The target is a J domain-containing protein from Pentapetalae, a group of flowering plants; the sequence may cover just one domain.

Target sequence: MAEAESEALRLKAMAESKFKGSNNNAKSALKYAKRAHRLCPHLTGVSETVAALSVLAAPDWYRALGVEPFASSSVIRRQYKKLALLLHPDKNPHVASEEAFKLLDEALD

The site is mostly helical, including W61, Y62, I76, R77, Y80, K81, A107 and L108, with a loop at P69 to S72. The binder is a 73-residue minibinder.

Starting sequence: SDEEDEEIAEQIRRDIKEDKKILKRFRKNEGSLSESEQPEMARIRLRVVILEFKLEALENGGSLLEVLEEEDD

Co-folded model of the target and the binder:
């Protein structure tokens, strides 16, 4: 409905504002993005915003990828490919996505 | 340049080889891994995955995005 879509847009904008604030609180921003996704799962950019903030708010690499610590290399490959495509700067030029994509690269260190 | 790309690719190949040796040792001891070894094994698996994608992009002269968009065999 138009009311749900309008509220989801507002919540998505709040999530983005929270992330860009001086405290850069990914966990708080994620809460707003998840609410937007629940209201309007197909809202343009909402799945990408949830994915980016989920990576940034994750306490470790497994939760960032959404895998178990003992996940096989093939499971990890599939999840990394999915996230990297979703978050790639050419696909998603949002600043949260860029930071999340860089965070995945930090596993190399 | 092509020379710089080849130097980077050779470093990536060495890193993958070393990481796969580490993973082989973890696999042999999988049932006895400590709390610190379990997350480390997973991190190294992720590192190999990322390095393999980056290597493929360099070797094909393509972008990482193009490699990520390919269907798996």
């Amino acid at each position: 409905m138009a009311e749900a879509e309008s509220e989801a847009l507002r919540l998505k904008a709040m999530a983005e504002s929270k992330f860009k604030g001086s405290n850069n609180n990914a966990k708080s921003a994620l809460k707003y993005a998840k609410r937007a996704h629940r209201l309007c799962p197909h809202l343009t950019g909402v799945s990408e915003t949830v994915a980016a903030l989920s990576v940034l708010a994750a306490p470790d690499w497994y939760r960032a990828l959404g895998v178990e610590p003992f996940a096989s290399s093939s499971v990890i490959r599939r999840q990394y490919k999915k996230l990297a495509l979703l978050l790639h700067p050419d696909k998603n030029p949002h600043v949260a996505s860029e930071e999340a994509f860089k965070l995945l690269d930090e596993a190399l260190d | 340049s092509d020379e710089e790309d080849e130097e980077i690719a050779e470093q990536i190949r060495r890193d993958i080889k070393e990481d796969k040796k580490i993973l082989k040792r973890f696999r042999k001891n999988e049932g006895s891994l400590s709390e610190s070894e379990q997350p480390e094994m997973a991190r190294i698996r992720l590192r190999v995955v990322i390095l393999e994608f980056k290597l493929e992009a360099l070797e094909n002269g393509g972008s990482l995005l193009e490699v990520l968009e390919e269907e798996d065999d």

All structures and binding outcomes here are computed predictions, not laboratory measurements. Each step mutates the binder and is compared with the working design, the best so far.

## Step 1: R43D/D72S

Problem: Binder R43 lies against target W61 and hydrogen-bonds to the A107 backbone; binder D72 forms salt bridges with target R77 and K81. Is R43D/D72S predicted to bind better, worse or the same?

Solution: Worse, so it is dropped. D43 still meets target W61, but the hydrogen bond and salt bridges disappear, and either loss could matter.

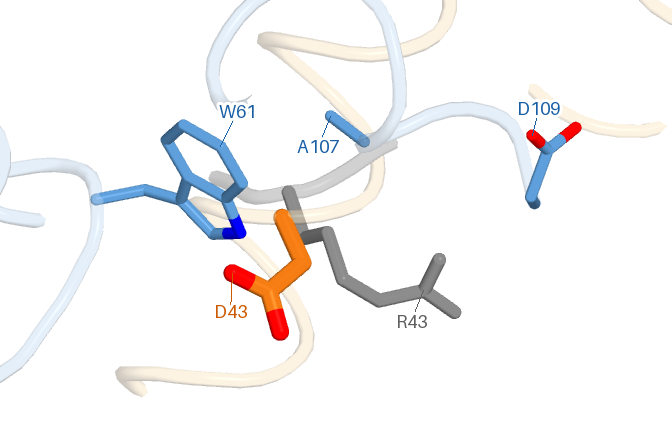
R43D beside target W61, A107 and D109, with the old side chain gray, the new one orange and the target blue. In every panel, a dashed line is a polar contact in that particular model; a bond that most other predictions lack is treated as absent in the text.

## Step 2: V49Y/K54L

Problem: Binder V49 contacts target I76, R77 and Y80; binder K54 pairs with target D105 and touches L108. What would you expect from V49Y/K54L?

Solution: Expect much weaker binding, with no reliable placement on the target. Tyrosine may be too bulky, and leucine cannot form the salt bridge. The working design stands.

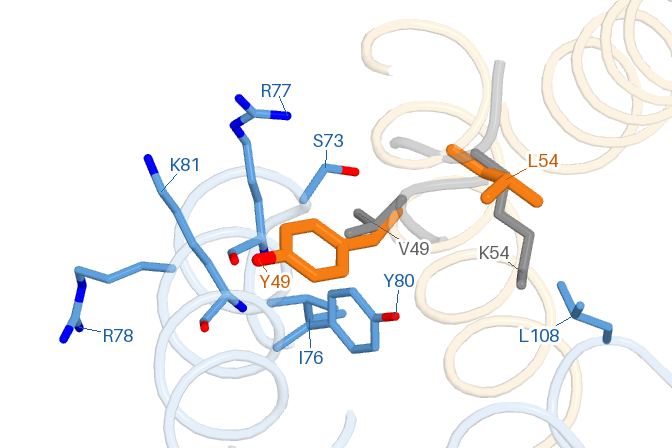
V49Y/K54L overlaid on the earlier pose, near target R77, Y80 and L108.

## Step 3: L46N/E71D

Problem: On helix 2, binder L46 nestles among target W61, L65, I76, Y80 and A107; binder E71 grazes target K81. Does L46N/E71D improve or spoil predicted binding?

Solution: It spoils it badly and is discarded. N46 hydrogen-bonds to target Y62 but leaves L65, Y80 and A107, while D71 has no lasting contact. A polar amide probably suits this greasy pocket poorly.

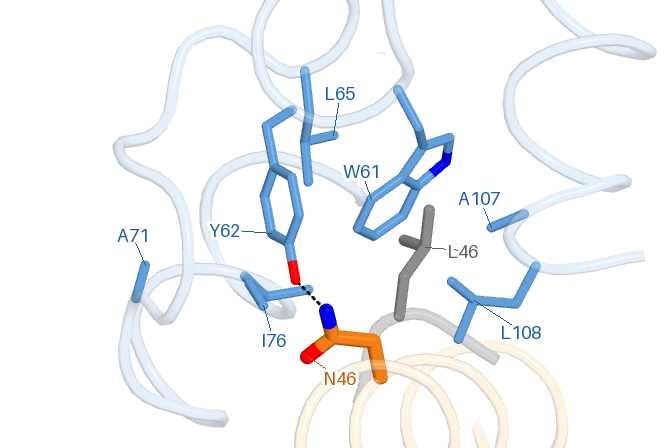
L46N among target W61, Y62, L65 and I76.

## Step 4: F53E/L65I

Problem: Binder F53 rests on target R77, Y80 and K81; binder L65, on helix 3, meets target H88 and K91. Would F53E/L65I be a predicted upgrade?

Solution: No, a steep downgrade, and no dependable complex emerges. Despite the positive charges nearby, position 53 may need a nonpolar surface, though isoleucine could share the blame. Neither mutation is kept.

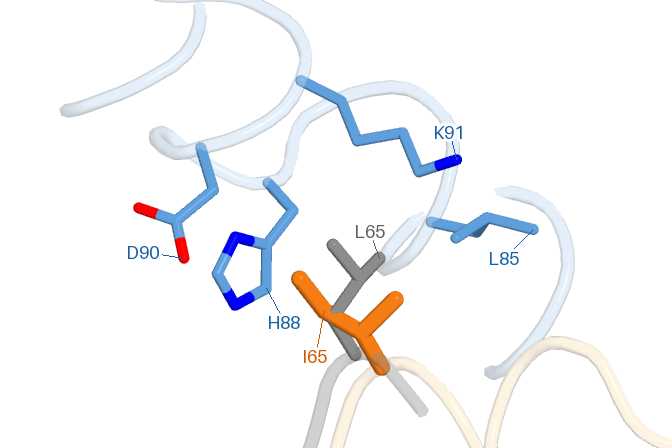
L65I near target L85, H88 and K91.

## Step 5: R45M/E70R

Problem: Binder R45 touches target I76 and hydrogen-bonds to the A71 backbone; binder E70 bonds to target K81 through its own backbone. How does R45M/E70R compare in predicted affinity?

Solution: It outperforms the working design and replaces it. M45 lies across target S72, S73 and I76, and R70 retains the backbone bond. Methionine's flexible, nonpolar chain may fit better, though the pair shares the credit.

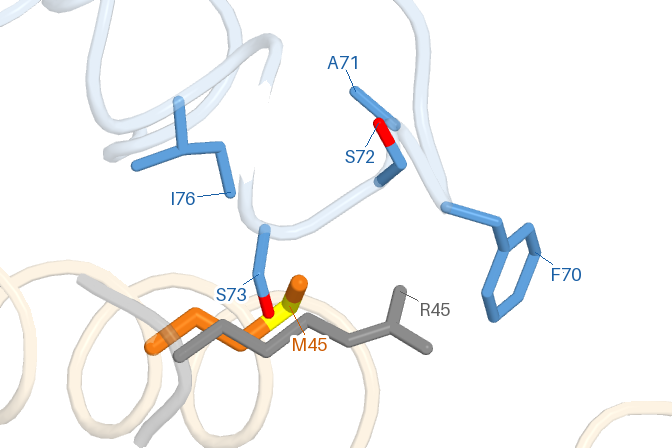
R45M beside target A71, S72, S73 and I76.

## Step 6: A42N/E71P

Problem: Binder A42 sits against target Y62, and binder E71 skims target K81. Is A42N/E71P modelled as better, worse or the same?

Solution: Worse, so it is set aside. The contacts are unchanged and do not explain the decline.

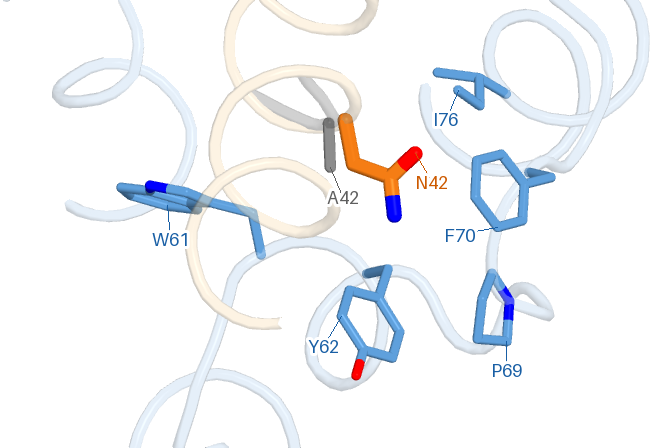
A42N near target W61, Y62 and F70.

## Step 7: Q38F/I44L

Problem: Binder Q38 touches target F70 and makes a backbone hydrogen bond to Y62; binder I44 has no regular partner. What would you expect from Q38F/I44L?

Solution: Expect stronger binding, probably; both mutations are carried forward. F38 adds packing with target Y62 and P69, plausibly ring against ring. L44 stays clear of the target, but binder R47 gains a bond to the target L108 backbone, so the cause is uncertain.

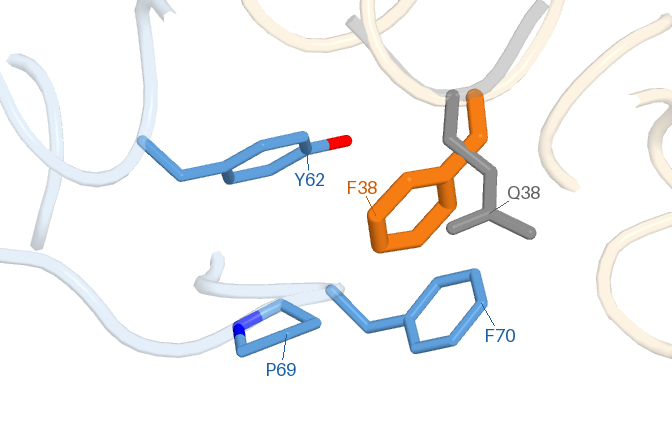
Q38F beside target Y62, P69 and F70.

## Step 8: L65Y/L68Y

Problem: Binder L65 contacts target H88 and K91; binder L68 contacts target K81, A84 and L85. Does L65Y/L68Y help or harm predicted binding?

Solution: It harms it greatly and is dropped. Y65 adds target L85 and Y68 hydrogen-bonds to target Y80, yet binder F38 and M45 lose contacts. The larger rings may shift the whole binder.

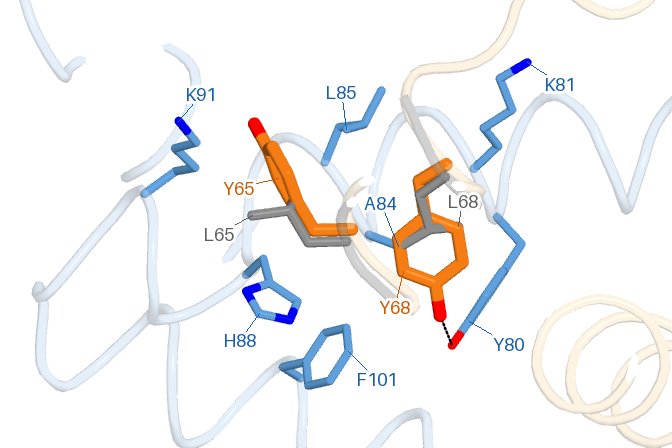
L65Y/L68Y near target Y80, A84, L85, H88 and K91.

## Step 9: F53Q/E69N

Problem: Binder F53 covers target R77, Y80 and K81; binder E69 forms a salt bridge with target K91. Suppose F53Q/E69N is swapped in: is that a predicted upgrade?

Solution: No, a large downgrade, so the working design stays. Q53 leaves target R77 and N69 loses the bridge. Reduced nonpolar packing and lost charge pairing may both contribute.

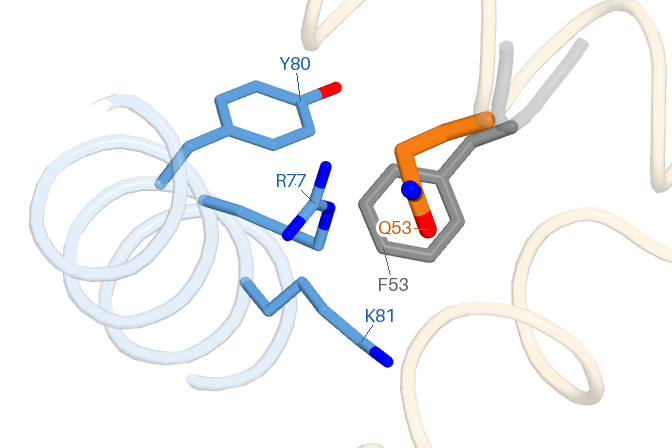
F53Q beside target R77, Y80 and K81.

## Step 10: L46M/E52Q

Problem: Binder L46 sits among target W61, L65, Y80 and A107; binder E52 brushes target R77. How does L46M/E52Q compare in computed affinity?

Solution: It falls far short and is discarded. M46 trades target Y80 for L104, while Q52 still brushes R77. The pocket may need leucine's branched shape, although removing the charge at 52 could also hurt.

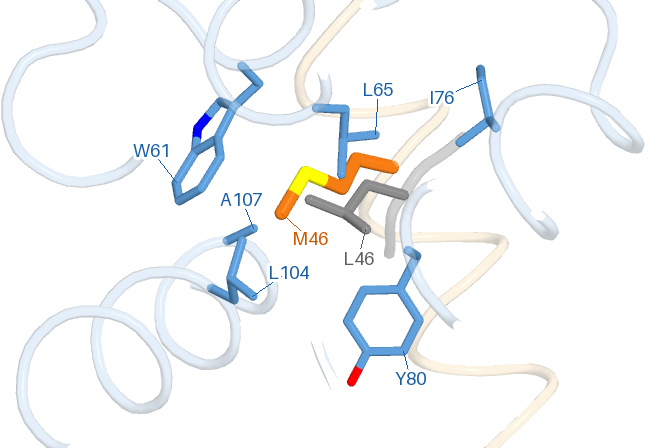
L46M among target W61, L65, Y80, L104 and A107.

## Step 11: E30R/P39N

Problem: Binder E30, in a loop, touches target F70; binder P39 only grazes target W61 and Y62. Is E30R/P39N predicted to be better, worse or the same?

Solution: Better, and it becomes the working design. R30 keeps target F70, while N39 meets target D60 and W61 and hydrogen-bonds to the W61 backbone. That bond, which proline cannot donate, may contribute.

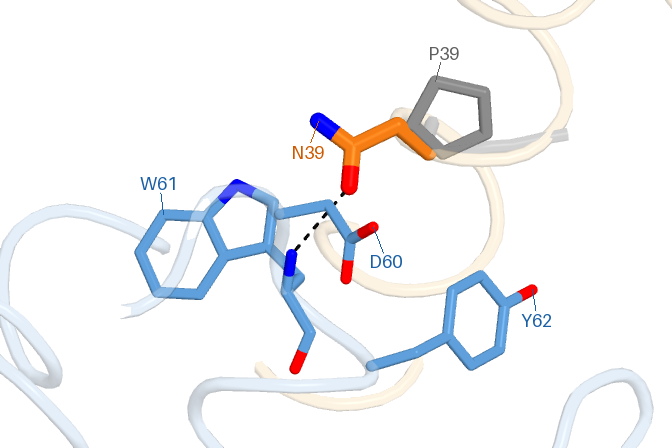
P39N beside target D60, W61 and Y62.

## Step 12: F38K/S63D

Problem: Binder F38 lies against target Y62, P69 and F70; binder S63 has no stable contact. What would you expect from F38K/S63D?

Solution: Expect roughly unchanged binding, so the working design remains. K38 keeps target F70 and the backbone bond to Y62, and D63 finds no partner. A ring at 38 seems dispensable.

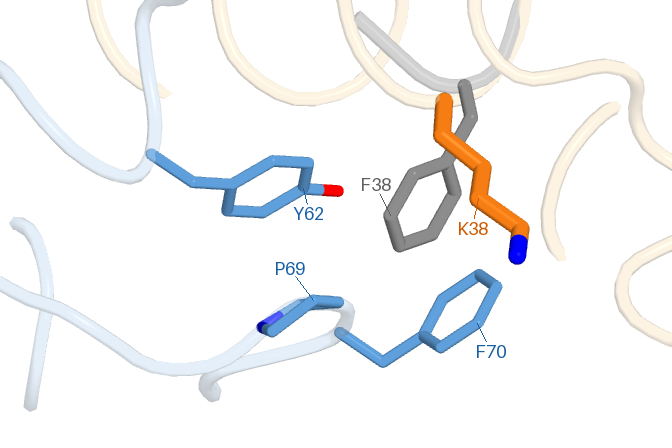
F38K beside target Y62, P69 and F70.

## Step 13: V49D/L68E

Problem: Binder V49 touches target R77 and Y80; binder L68 touches target K81, A84 and L85. Does V49D/L68E improve or spoil modelled binding?

Solution: It spoils it severely, leaving no trustworthy pose, and is dropped. Burying carboxylates probably costs more than the nearby positive charges repay.

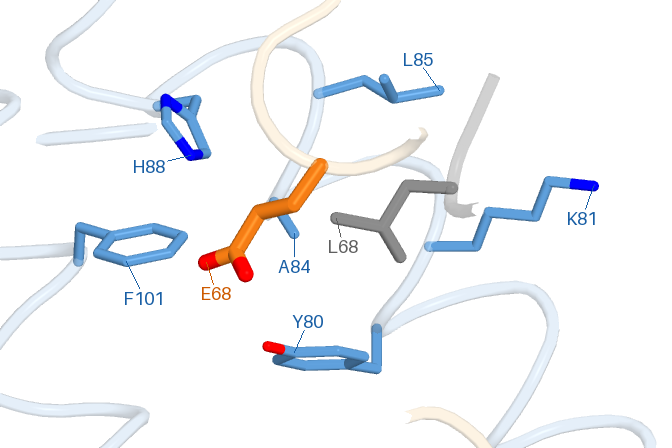
L68E overlaid on the earlier pose, near target K81, A84 and L85.

## Step 14: A42G/F53L

Problem: Binder A42 meets target Y62; binder F53 meets target R77, Y80 and K81. Would A42G/F53L be a predicted upgrade?

Solution: No, more of a wash, and it is not adopted. G42 makes a backbone bond to target Y62, and L53 holds Y80 and K81. Leucine seems to supply enough nonpolar surface.

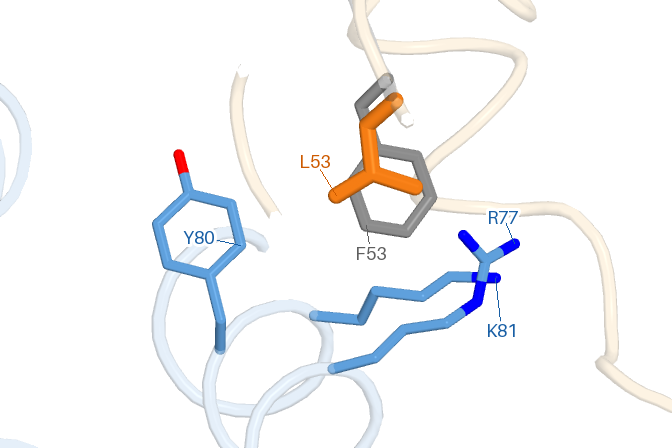
F53L beside target R77, Y80 and K81.

## Step 15: R43F/K54V

Problem: Binder R43 touches target W61 and A107 and bonds to the A107 and D109 backbones; binder K54 rests on target L108. How does R43F/K54V compare in predicted affinity?

Solution: It falls well short and is discarded. F43 preserves the packing without the hydrogen bonds, and V54 hardly reaches target L108. Both positions may need long, basic side chains.

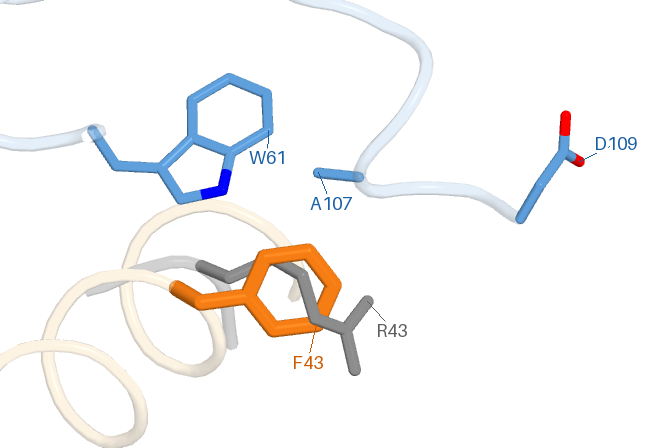
R43F beside target W61, A107 and D109.

## Step 16: N39M/K54A

Problem: Binder N39 touches target D60 and bonds to the W61 backbone; binder K54 contacts target L108. Is N39M/K54A computed to be better, worse or the same?

Solution: Much worse, so it is dropped. M39 moves to target Y62 without the hydrogen bond, and A54 loses touch with the target. Either loss could be responsible.

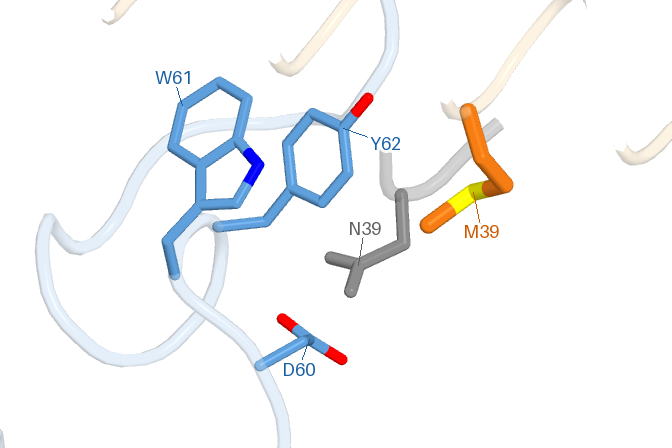
N39M near target D60, W61 and Y62.

## Step 17: F53Y/L64D

Problem: Binder F53 lies on target R77, Y80 and K81; binder L64 skims target Y80. What would you expect from F53Y/L64D?

Solution: Expect about the same binding; the working design stays. Y53 retains target R77 and Y80, and D64 hydrogen-bonds to target H88. Tyrosine's ring probably stands in for phenylalanine's.

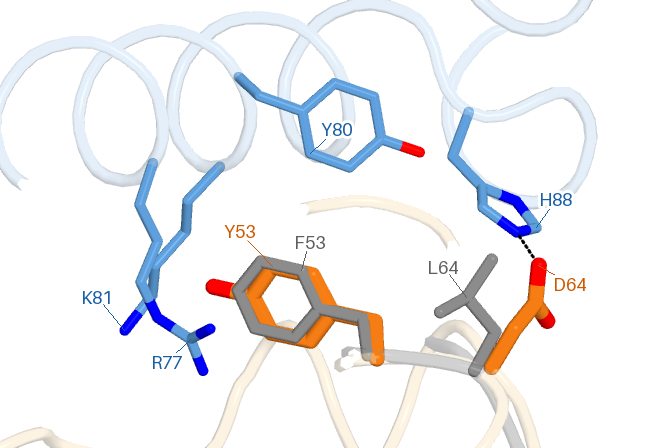
F53Y/L64D near target R77, Y80, K81 and H88.

## Step 18: A42M/L68E

Problem: Binder A42 abuts target Y62; binder L68 lies against target K81, A84 and L85. Does A42M/L68E help or harm predicted binding?

Solution: It harms it greatly, gives no credible pose and is discarded. Methionine may crowd its site, but L68E, shared with step 13, could suffice to explain this.

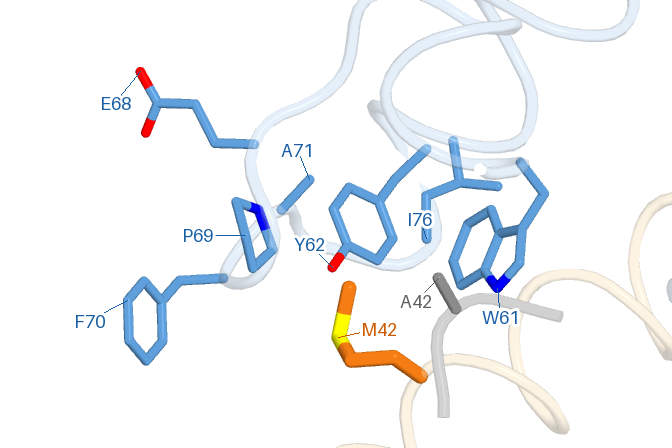
A42M near target W61, Y62, F70 and I76.

## Step 19: A42S/V49Y

Problem: Binder A42 contacts target Y62; binder V49 contacts target R77 and Y80. Would A42S/V49Y be a predicted upgrade?

Solution: No, a major downgrade, and it is not kept. S42 shifts to target W61, Y49 loses Y80, and binder F38 leaves target Y62. As in step 2, tyrosine may be too large.

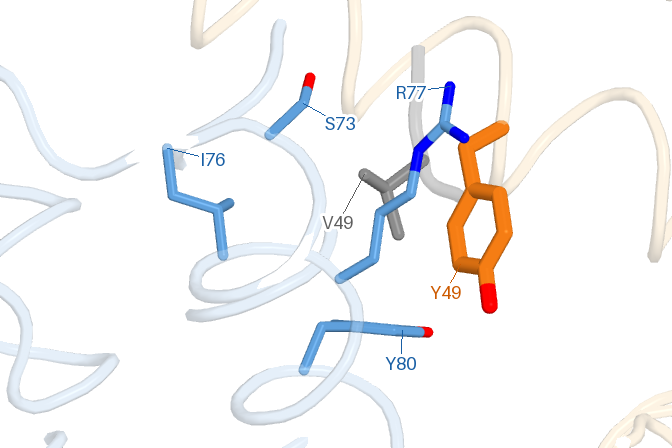
V49Y near target I76, R77 and Y80.

## What this target wants

The best design comes from step 11 and carries E30R/Q38F/P39N/I44L/R45M/E70R. It is predicted to bind far better than the start.

Final sequence: SDEEDEEIAEQIRRDIKEDKKILKRFRKNRGSLSESEFNEMARLMLRVVILEFKLEALENGGSLLEVLEREDD

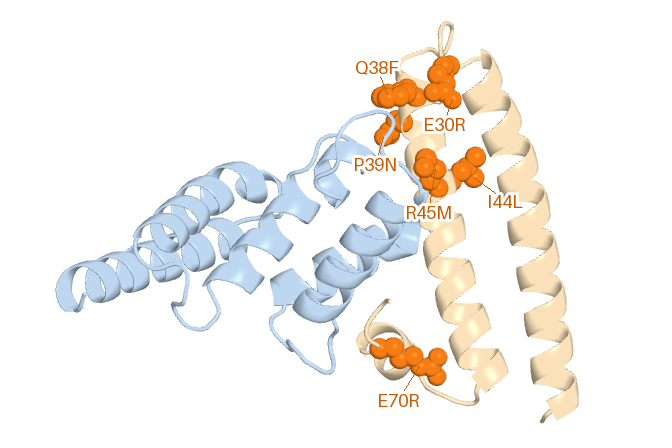
The final complex, with the target pale blue, the binder pale orange and mutated side chains as orange spheres.

Because mutations come in pairs, each positional preference is an inference. The predictions favor a nonpolar core on binder helix 2: leucine at 46, compact valine at 49, and phenylalanine, tyrosine or leucine at 53, all meeting target Y80. Alanine or glycine suits 42, and methionine suits 45. On helix 3, they favor leucines at 65 and 68.

Around this core, they favor binder N39 and R43 for hydrogen bonds to the target backbone, K54 to reach target L108, and acidic E69 and D72 facing target K91, R77 and K81. Binder position 38 accepts phenylalanine or lysine.

They disfavor acidic or amide side chains in the core, extra bulk at binder positions 42, 49 and 68, and shorter nonpolar replacements for K54, even when a variant gains new contacts.